Q: The target is a Glycoside Hydrolase Family 24 protein from Gigasporaceae.

Target sequence: MEPMSSDDALNKFRSKLQTYEQHVRYYVKKSLNNDQFDALVSFAYNVGEEGIKNLANVINTNGFSEVRSKMAEYNKITDKNGAKVISNGLANRRTFEADMFESKITTCPGVSKNCNGGCKK

Starting nanobody, numbered sequentially along the chain: QVQLVESGGGLVQAGGSLRLSCTASGRRFIPYFRAWFRQAPGKEREFLATVSADGTFTYYMDSVKGRFTISRDKGKNTVYLQMDSLKPEDTAVYYCTAFRLSRLSEFYWGQGTQVTVSS

This is the structural model for those sequences.
Amino acid sequence: MEPMSSDDALNKFRSKLQTYEQHVRYYVKKSLNNDQFDALVSFAYNVGEEGIKNLANVINTNGFSEVRSKMAEYNKITDKNGAKVISNGLANRRTFEADMFESKITTCPGVSKNCNGGCKK
Amino acid sequence: QVQLVESGGGLVQAGGSLRLSCTASGRRFIPYFRAWFRQAPGKEREFLATVSADGTFTYYMDSVKGRFTISRDKGKNTVYLQMDSLKPEDTAVYYCTAFRLSRLSEFYWGQGTQVTVSS
Repeated sequence: MEPMSSDDALNKFRSKLQTYEQHVRYYVKKSLNNDQFDALVSFAYNVGEEGIKNLANVINTNGFSEVRSKMAEYNKITDKNGAKVISNGLANRRTFEADMFESKITTCPGVSKNCNGGCKK
Repeated sequence: QVQLVESGGGLVQAGGSLRLSCTASGRRFIPYFRAWFRQAPGKEREFLATVSADGTFTYYMDSVKGRFTISRDKGKNTVYLQMDSLKPEDTAVYYCTAFRLSRLSEFYWGQGTQVTVSS
């Protein structure tokens, strides 16, 4: 069998995320920049269709101001006794996704603008 | 200017291991997927593996699954490729890349590092 081309391989990779990309595009009615889209796909992949639908409802109604707080609600796992407990891993993931959505990942500490190079003092 | 720099290539015996590193300049690529490709002489460039910005989503091509591990620390500029159980057919120039799901036509490429696996 001939080796798969880079385009075919990337399409196969993308098919693993296709459902969640489609959910973001379908449910979110506001325009998204690249940071926002990638953050929402990461969120959707982890929390599933109902979660991204709920977040999209907030976005569609209130704009982007409540995205961080809504994402933060998705920070629990079910333990072996059936109780819902906070997962530090999920909480950290929600913070990272919200930081990405707000384009804060590329921002230097103490500076509001995007810092494409190293942070400058 | 080149914004991605690979290191860690070299000569290794079959069955051996190497760890490649790729450092991005600045914070531009922190929200990007990072990936590794390779190209052997006379062959097309081959996609190998990719990792999400937070390090929690990975995808591997079958040719390297189980032998290679891609990783990065969340929010860091450096991505790694741990290559175990190396074979002579793994001999190639290895390239790291950065890309976004929203813009799959926009890949950023390093200059590459040579890996040579002797029998």

A: All structures and binding effects here are computed predictions rather than measurements.

Q: The first round swaps the binder's isoleucine 30 to leucine in CDR1 and leucine 104 to phenylalanine in CDR3. What happens?

A: The design is predicted to bind much more tightly and becomes the running best. Position 30 rests against target Ile105 either way. Binder Leu104 meets only target Arg14, whereas Phe104 also reaches Leu10 and Phe13. The ring's wider hydrophobic coverage may outweigh a lost hydrogen bond to target Ser6, though neither swap is tested alone.

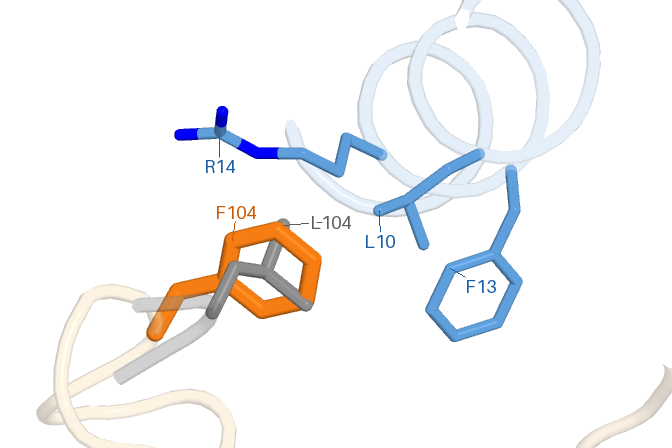
Leucine 104 to phenylalanine, with the old side chain gray, the new one orange, and target Leu10, Phe13 and Arg14 blue. Throughout, dashed lines are the polar contacts of just the one model drawn; the text follows the consensus of the predictions, so the two can differ.

Q: What about threonine 56 to asparagine in CDR2, with arginine 100 to serine in CDR3?

A: That ranks far lower, and the running best stands. Binder Thr56 hydrogen-bonds to target Arg93, and binder Arg100 forms salt bridges with target Asp35 and Asp38. The variant cannot be placed reliably, but removing a positive charge from that acidic patch is a plausible cost.

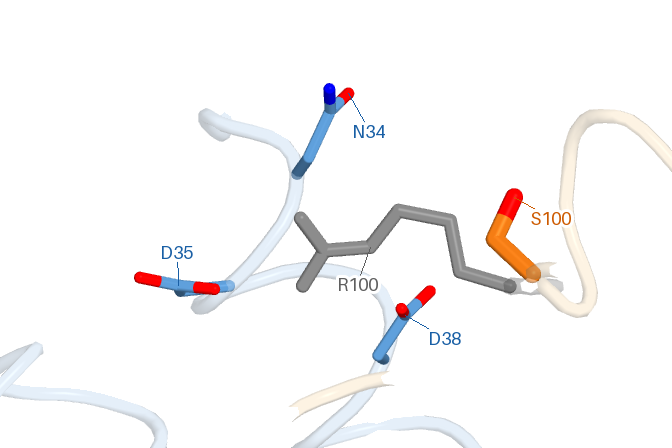
Arginine 100 to serine, overlaid on the earlier pose, near target Asn34, Asp35 and Asp38.

Q: And glycine 26 to aspartate in CDR1, with threonine 50 to asparagine and aspartate 54 to asparagine in CDR2?

A: It is predicted to bind worse, so none is kept. The new Asp26 grazes target Gly118, while positions 50 and 54 stay against target Phe13 and Phe96, respectively. These contacts do not explain the loss.

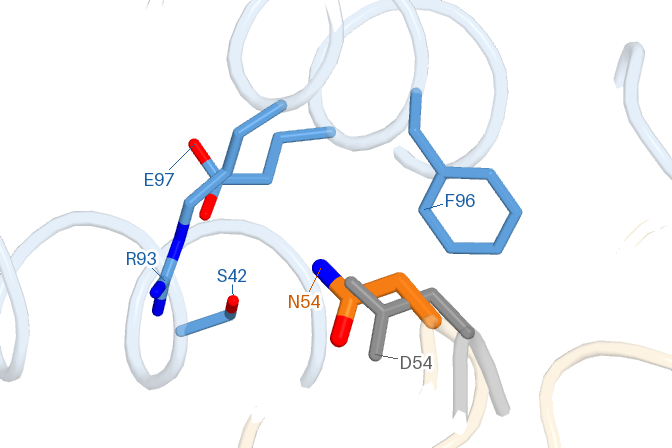
Aspartate 54 to asparagine, with target Arg93, Phe96 and Glu97.

Q: How do leucine 30 to phenylalanine and, in CDR2, phenylalanine 57 to leucine fare?

A: They bring a large predicted loss and are dropped. Position 30 still meets target Ile105, and position 57 target Phe13 and Tyr45. However, the binder shifts, and its Arg27 loses a hydrogen bond to the target's Ile105 backbone. Even exchanges among hydrophobic residues may disturb the fit through shape.

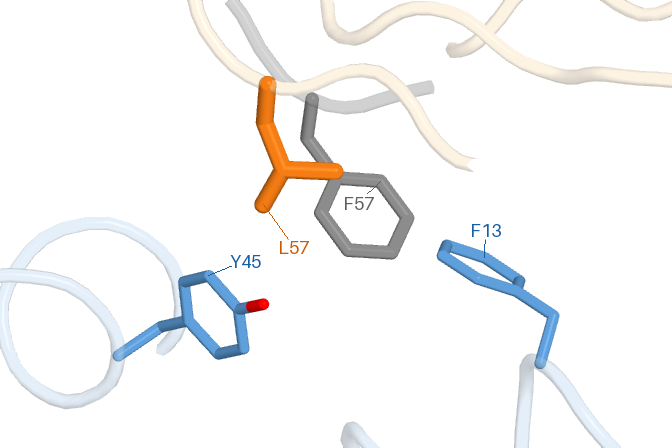
Phenylalanine 57 to leucine beside target Phe13 and Tyr45.

Q: What comes of proline 31 to phenylalanine in CDR1 and serine 102 to valine in CDR3?

A: The pair is predicted to be strongly deleterious and is discarded. Binder Pro31 lies against target Met100 and Thr106, while binder Ser102 hydrogen-bonds to target Asn34 and Asp38. Valine lacks serine's hydroxyl and phenylalanine needs more room than proline, but without a dependable pose these remain possible causes.

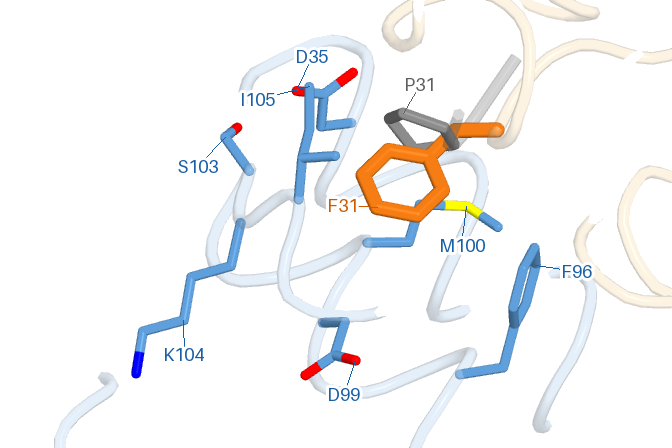
Proline 31 to phenylalanine, with target Asp35, Met100 and Ile105.

Q: And threonine 50 to aspartate with phenylalanine 57 to histidine?

A: Predicted binding is far weaker, so neither stays. Both original residues touch target Phe13, and binder Phe57 also meets target Tyr45. The new arrangement is uncertain, though charged or polar groups probably suit this aromatic surface poorly.

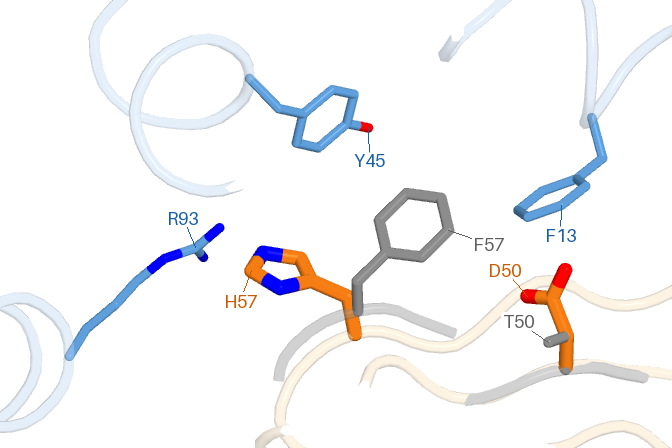
Phenylalanine 57 to histidine and threonine 50 to aspartate, overlaid on the earlier pose, with target Phe13, Tyr45 and Arg93.

Q: What about arginine 28 to threonine in CDR1, proline 31 to lysine and phenylalanine 57 to isoleucine?

A: This ranks higher, and all three join the running best. Binder Lys31 keeps the contact with target Met100, reaches Ile105 and forms a salt bridge with Asp35. Binder Thr28 only brushes target Cys108, and binder Ile57 keeps target Tyr45 but leaves Phe13. The added charge pairing may offset lost contacts, including binder Arg27's hydrogen bond, but no swap earns sole credit.

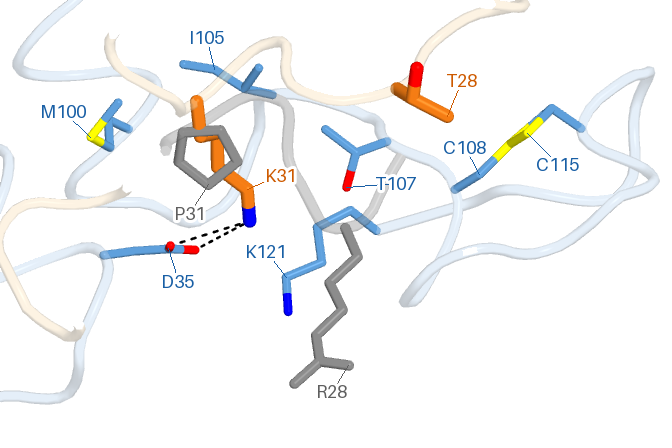
Proline 31 to lysine and arginine 28 to threonine, with target Asp35, Met100, Ile105 and Cys108.

Q: How does arginine 27 to histidine in CDR1 do with serine 102 to glutamine?

A: It is predicted to bind much worse and is set aside. Binder His27 settles against target Thr107, which arginine only skims. Binder Gln102 reaches target Phe37 but loses serine's hydrogen bonds to Asp38, suggesting that the longer side chain fits this polar site badly.

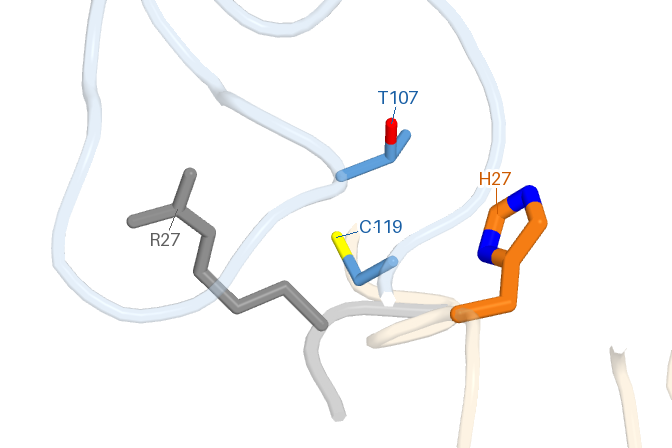
Arginine 27 to histidine, with the old binder overlaid on the new pose, near target Thr107 and Cys119.

Q: And threonine 50 to serine with aspartate 54 to tyrosine?

A: That round ranks far lower, leaving the running best unchanged. Binder Ser50 retains target Phe13. Binder Tyr54 keeps target Phe96, adds Asn92 and Arg93, and hydrogen-bonds to the Arg93 backbone, while binder Thr56 loses its packing there. The contacts offer no clear reason for so large a drop.

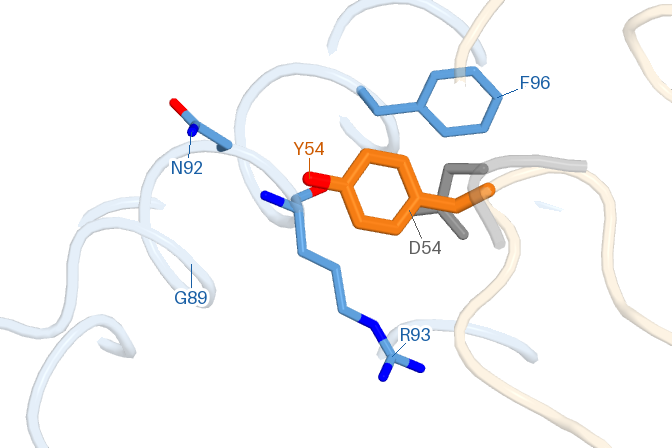
Aspartate 54 to tyrosine beside target Asn92, Arg93 and Phe96.

Q: What follows from phenylalanine 33 to tyrosine in CDR1 and glutamate 106 to arginine in CDR3?

A: A predicted loss, so neither carries forward. Either ring at 33 meets target Phe13, and neither residue at 106 makes a lasting contact. Burying a hydroxyl or reversing a charge could matter, but the contacts do not show it.

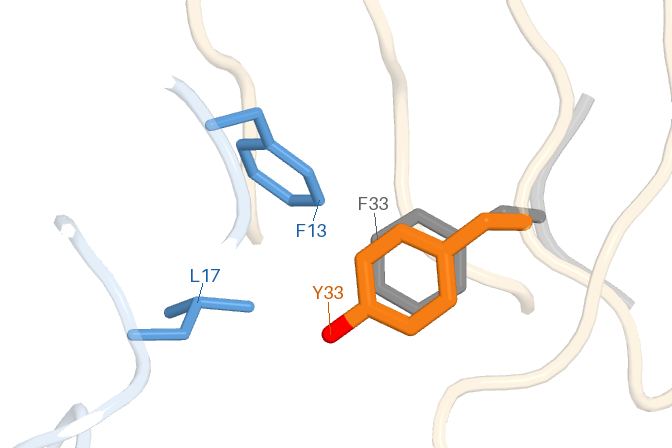
Phenylalanine 33 to tyrosine near target Phe13 and Leu17.

Q: What about lysine 31 to asparagine, plus phenylalanine 99 to arginine and leucine 101 to valine in CDR3?

A: The variant is predicted to bind far more weakly and is dropped. Binder Asn31 replaces the salt bridge to target Asp35 with a hydrogen bond, and binder Arg99 loses phenylalanine's contact with target Phe13. The pose moves, and position 101 trades target Leu17 and Val41 for Glu21 and Phe37. Charge pairing and hydrophobic packing both appear to suffer.

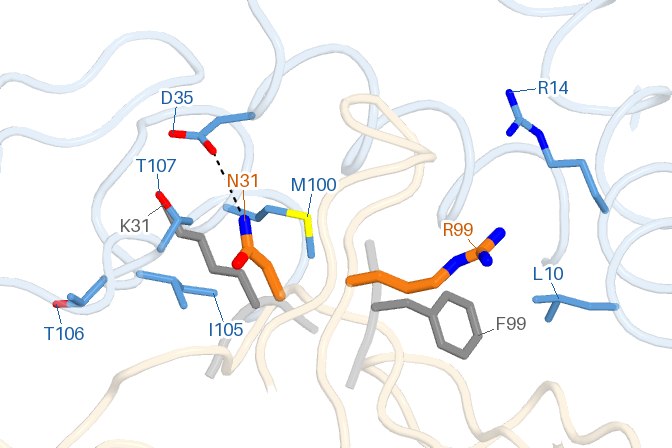
Lysine 31 to asparagine and phenylalanine 99 to arginine, with target Leu10, Asp35 and Met100.

Q: And arginine 27 to leucine, phenylalanine 99 to leucine and arginine 100 to serine?

A: Together they rank far lower and are not kept. Binder Arg27 makes only glancing contacts, but Phe99 sits against target Phe13, and binder Arg100 pairs with target Asp35 and Asp38. No trustworthy pose emerges, although the missing charge at 100 is again a suspect.

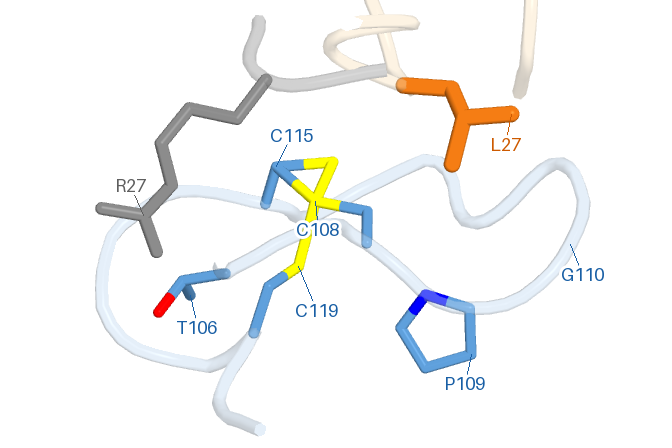
Arginine 27 to leucine, overlaid on the earlier pose, near target Thr106, Cys108 and Cys115.

Q: How do aspartate 54 to glycine and phenylalanine 104 to tryptophan compare with the running best?

A: They are predicted to be deleterious, so it stands. Binder Gly54 nearly loses touch with target Phe96, while binder Trp104 covers the same target residues as phenylalanine: Leu10, Phe13 and Arg14. The larger ring finds no new partner that might make up for the lost packing.

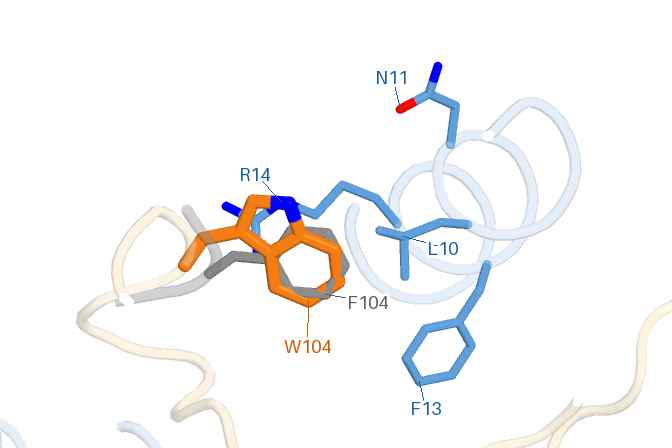
Phenylalanine 104 to tryptophan against target Leu10, Phe13 and Arg14.

Q: What about leucine 101 to isoleucine and serine 105 to glycine, both in CDR3?

A: This is a predicted gain, and both enter the running best. Binder Ile101 keeps target Val41 and exchanges Leu17 for Glu21 and Asp38, while binder Phe104 picks up target Leu17. Position 105 has no stable contact before or after. Over in CDR1, Thr28 gains hydrogen bonds to the target backbone at Cys108 and Gly110. Isoleucine's branching or glycine's flexibility may let the loops settle differently.

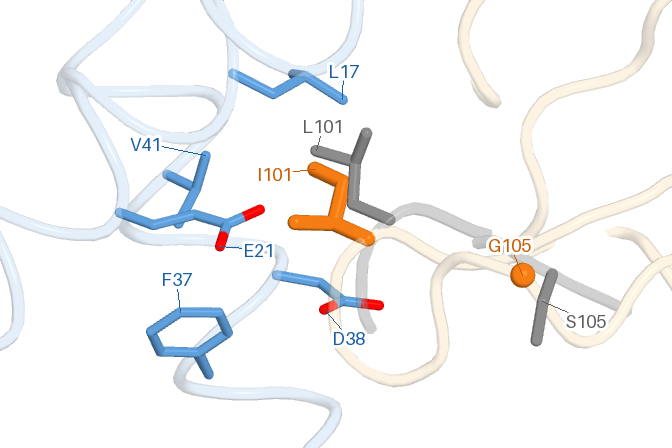
Leucine 101 to isoleucine and serine 105 to glycine, with target Leu17, Glu21, Asp38 and Val41.

Q: And lysine 31 to arginine, with tyrosine 59 to glutamate in CDR2?

A: It ranks lower, and neither is retained. Binder Arg31 preserves the salt bridge to target Asp35 and adds a hydrogen bond to the Ile105 backbone. However, binder Thr28 loses its bonds to the target backbone, and position 59 keeps target Phe13 but gives up Lys12. Those losses may outweigh the new bond.

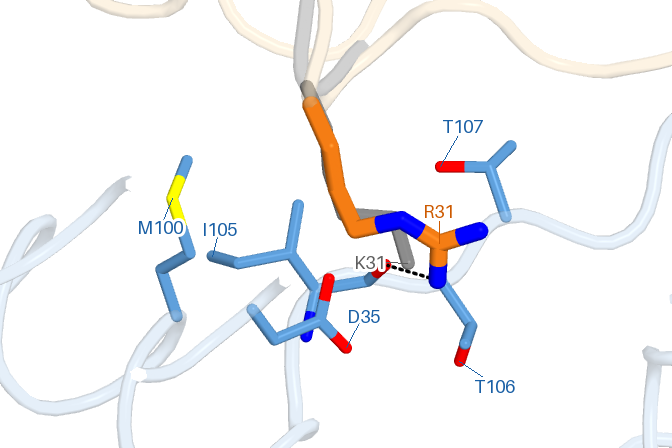
Lysine 31 to arginine beside target Asp35, Met100 and Ile105.

Q: What happens with arginine 100 to tyrosine and phenylalanine 104 to glutamine?

A: Binding is predicted to be much weaker, so both are dropped. Binder Tyr100 hydrogen-bonds to target Asp35 but cannot form arginine's salt bridges. Binder Gln104 leaves target Leu10 and Leu17 and scarcely reaches Arg14. The binder also repositions, plausibly because a charged anchor and a hydrophobic one disappear together.

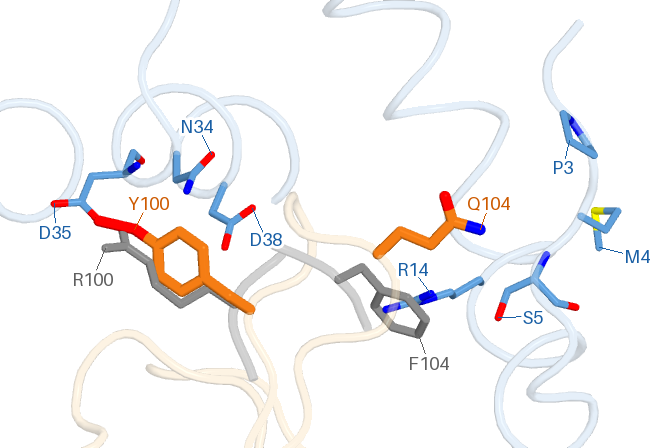
Arginine 100 to tyrosine and phenylalanine 104 to glutamine, with target Arg14, Asn34, Asp35 and Asp38.

Q: And phenylalanine 33 to glycine with serine 102 to alanine?

A: The predicted loss is large, and the running best holds. Glycine gives up the ring's contact with target Phe13. Alanine keeps the backbone hydrogen bond to target Asp38 but loses the side-chain one, along with target Phe37. Binder Thr28's hydrogen bonds also vanish. Either truncation could be responsible.

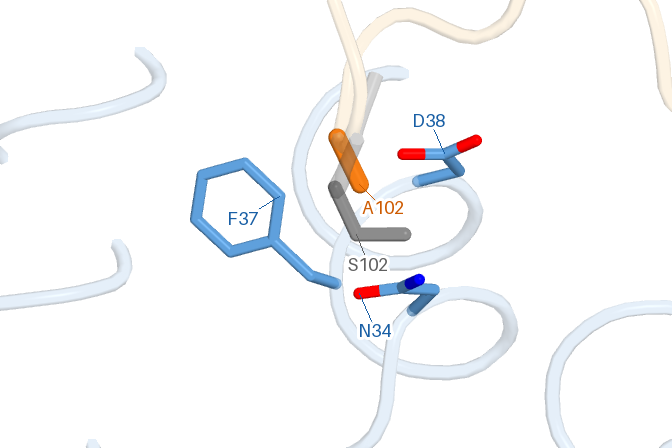
Serine 102 to alanine near target Asn34, Phe37 and Asp38.

Q: What about threonine 56 to serine and, in CDR3, arginine 103 to serine?

A: The pair is predicted to be roughly neutral and is not adopted. Binder Ser56 keeps threonine's packing and hydrogen bond with target Arg93, probably because both carry a hydroxyl. Binder Arg103 only grazes target Asn34, so little seems lost when serine falls short of it.

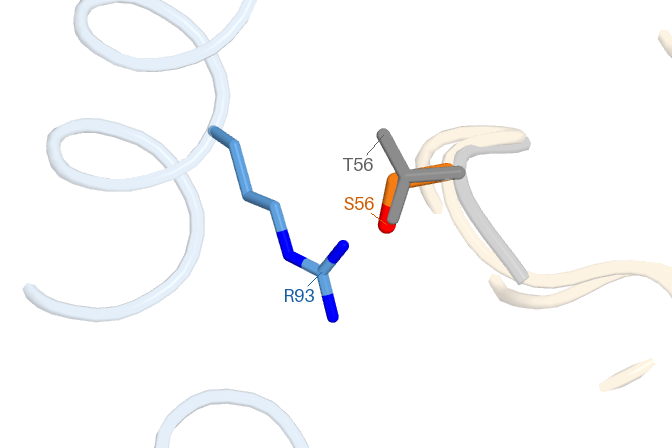
Threonine 56 to serine beside target Arg93.

Q: And aspartate 54 to glutamate with phenylalanine 104 to asparagine?

A: That ranks far lower, and neither is kept. Binder Glu54 stays on target Phe96 and gains a salt bridge with Arg93, but approaches the like-charged Glu97. Binder Asn104 loses the ring's contacts with target Leu10, Arg14 and Leu17, and binder Thr28 loses its hydrogen bonds. The new salt bridge apparently cannot compensate.

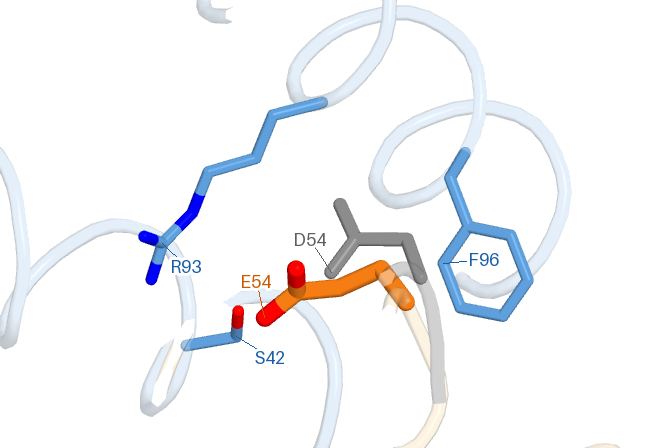
Aspartate 54 to glutamate, with target Ser42, Arg93 and Phe96.

Q: Which design is best overall?

A: The running best from round 14, which is predicted to bind far better than the start. It carries Thr28, Leu30, Lys31, Ile57, Ile101, Phe104 and Gly105.

Its sequence: QVQLVESGGGLVQAGGSLRLSCTASGRTFLKYFRAWFRQAPGKEREFLATVSADGTITYYMDSVKGRFTISRDKGKNTVYLQMDSLKPEDTAVYYCTAFRISRFGEFYWGQGTQVTVSS

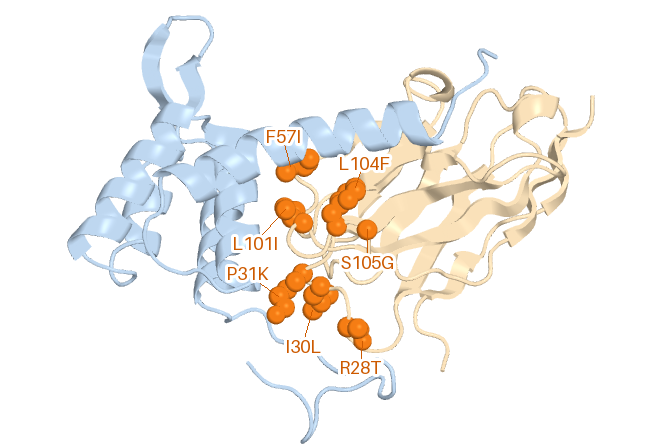
The final complex, with the target pale blue, the binder pale orange and the side chains that differ from the start as orange spheres.

Q: What does this target want from a binder?

A: The predictions favor hydrophobic cover over target Leu10, Phe13 and Leu17, supplied by binder Phe33, Tyr59, Phe99 and Phe104, with framework Phe37 and Phe47. They also favor positive charge facing target Asp35 and Asp38, from binder Lys31 and Arg100, and a small hydroxyl-bearing residue at 102.

Around these, the favored design sets isoleucines at 57 and 101 against target Tyr45 and Val41, respectively, and binder Thr28 against the target backbone at Cys108 and Gly110. Threonine or serine at 56 suits target Arg93, and every variant replacing binder Thr50 or Asp54 ranks lower.

The predictions argue against polar residues at 99 or 104, removing the charge at 100, stripping the ring from 33 and replacing Ser102. Because swaps always come in groups, each preference remains an inference.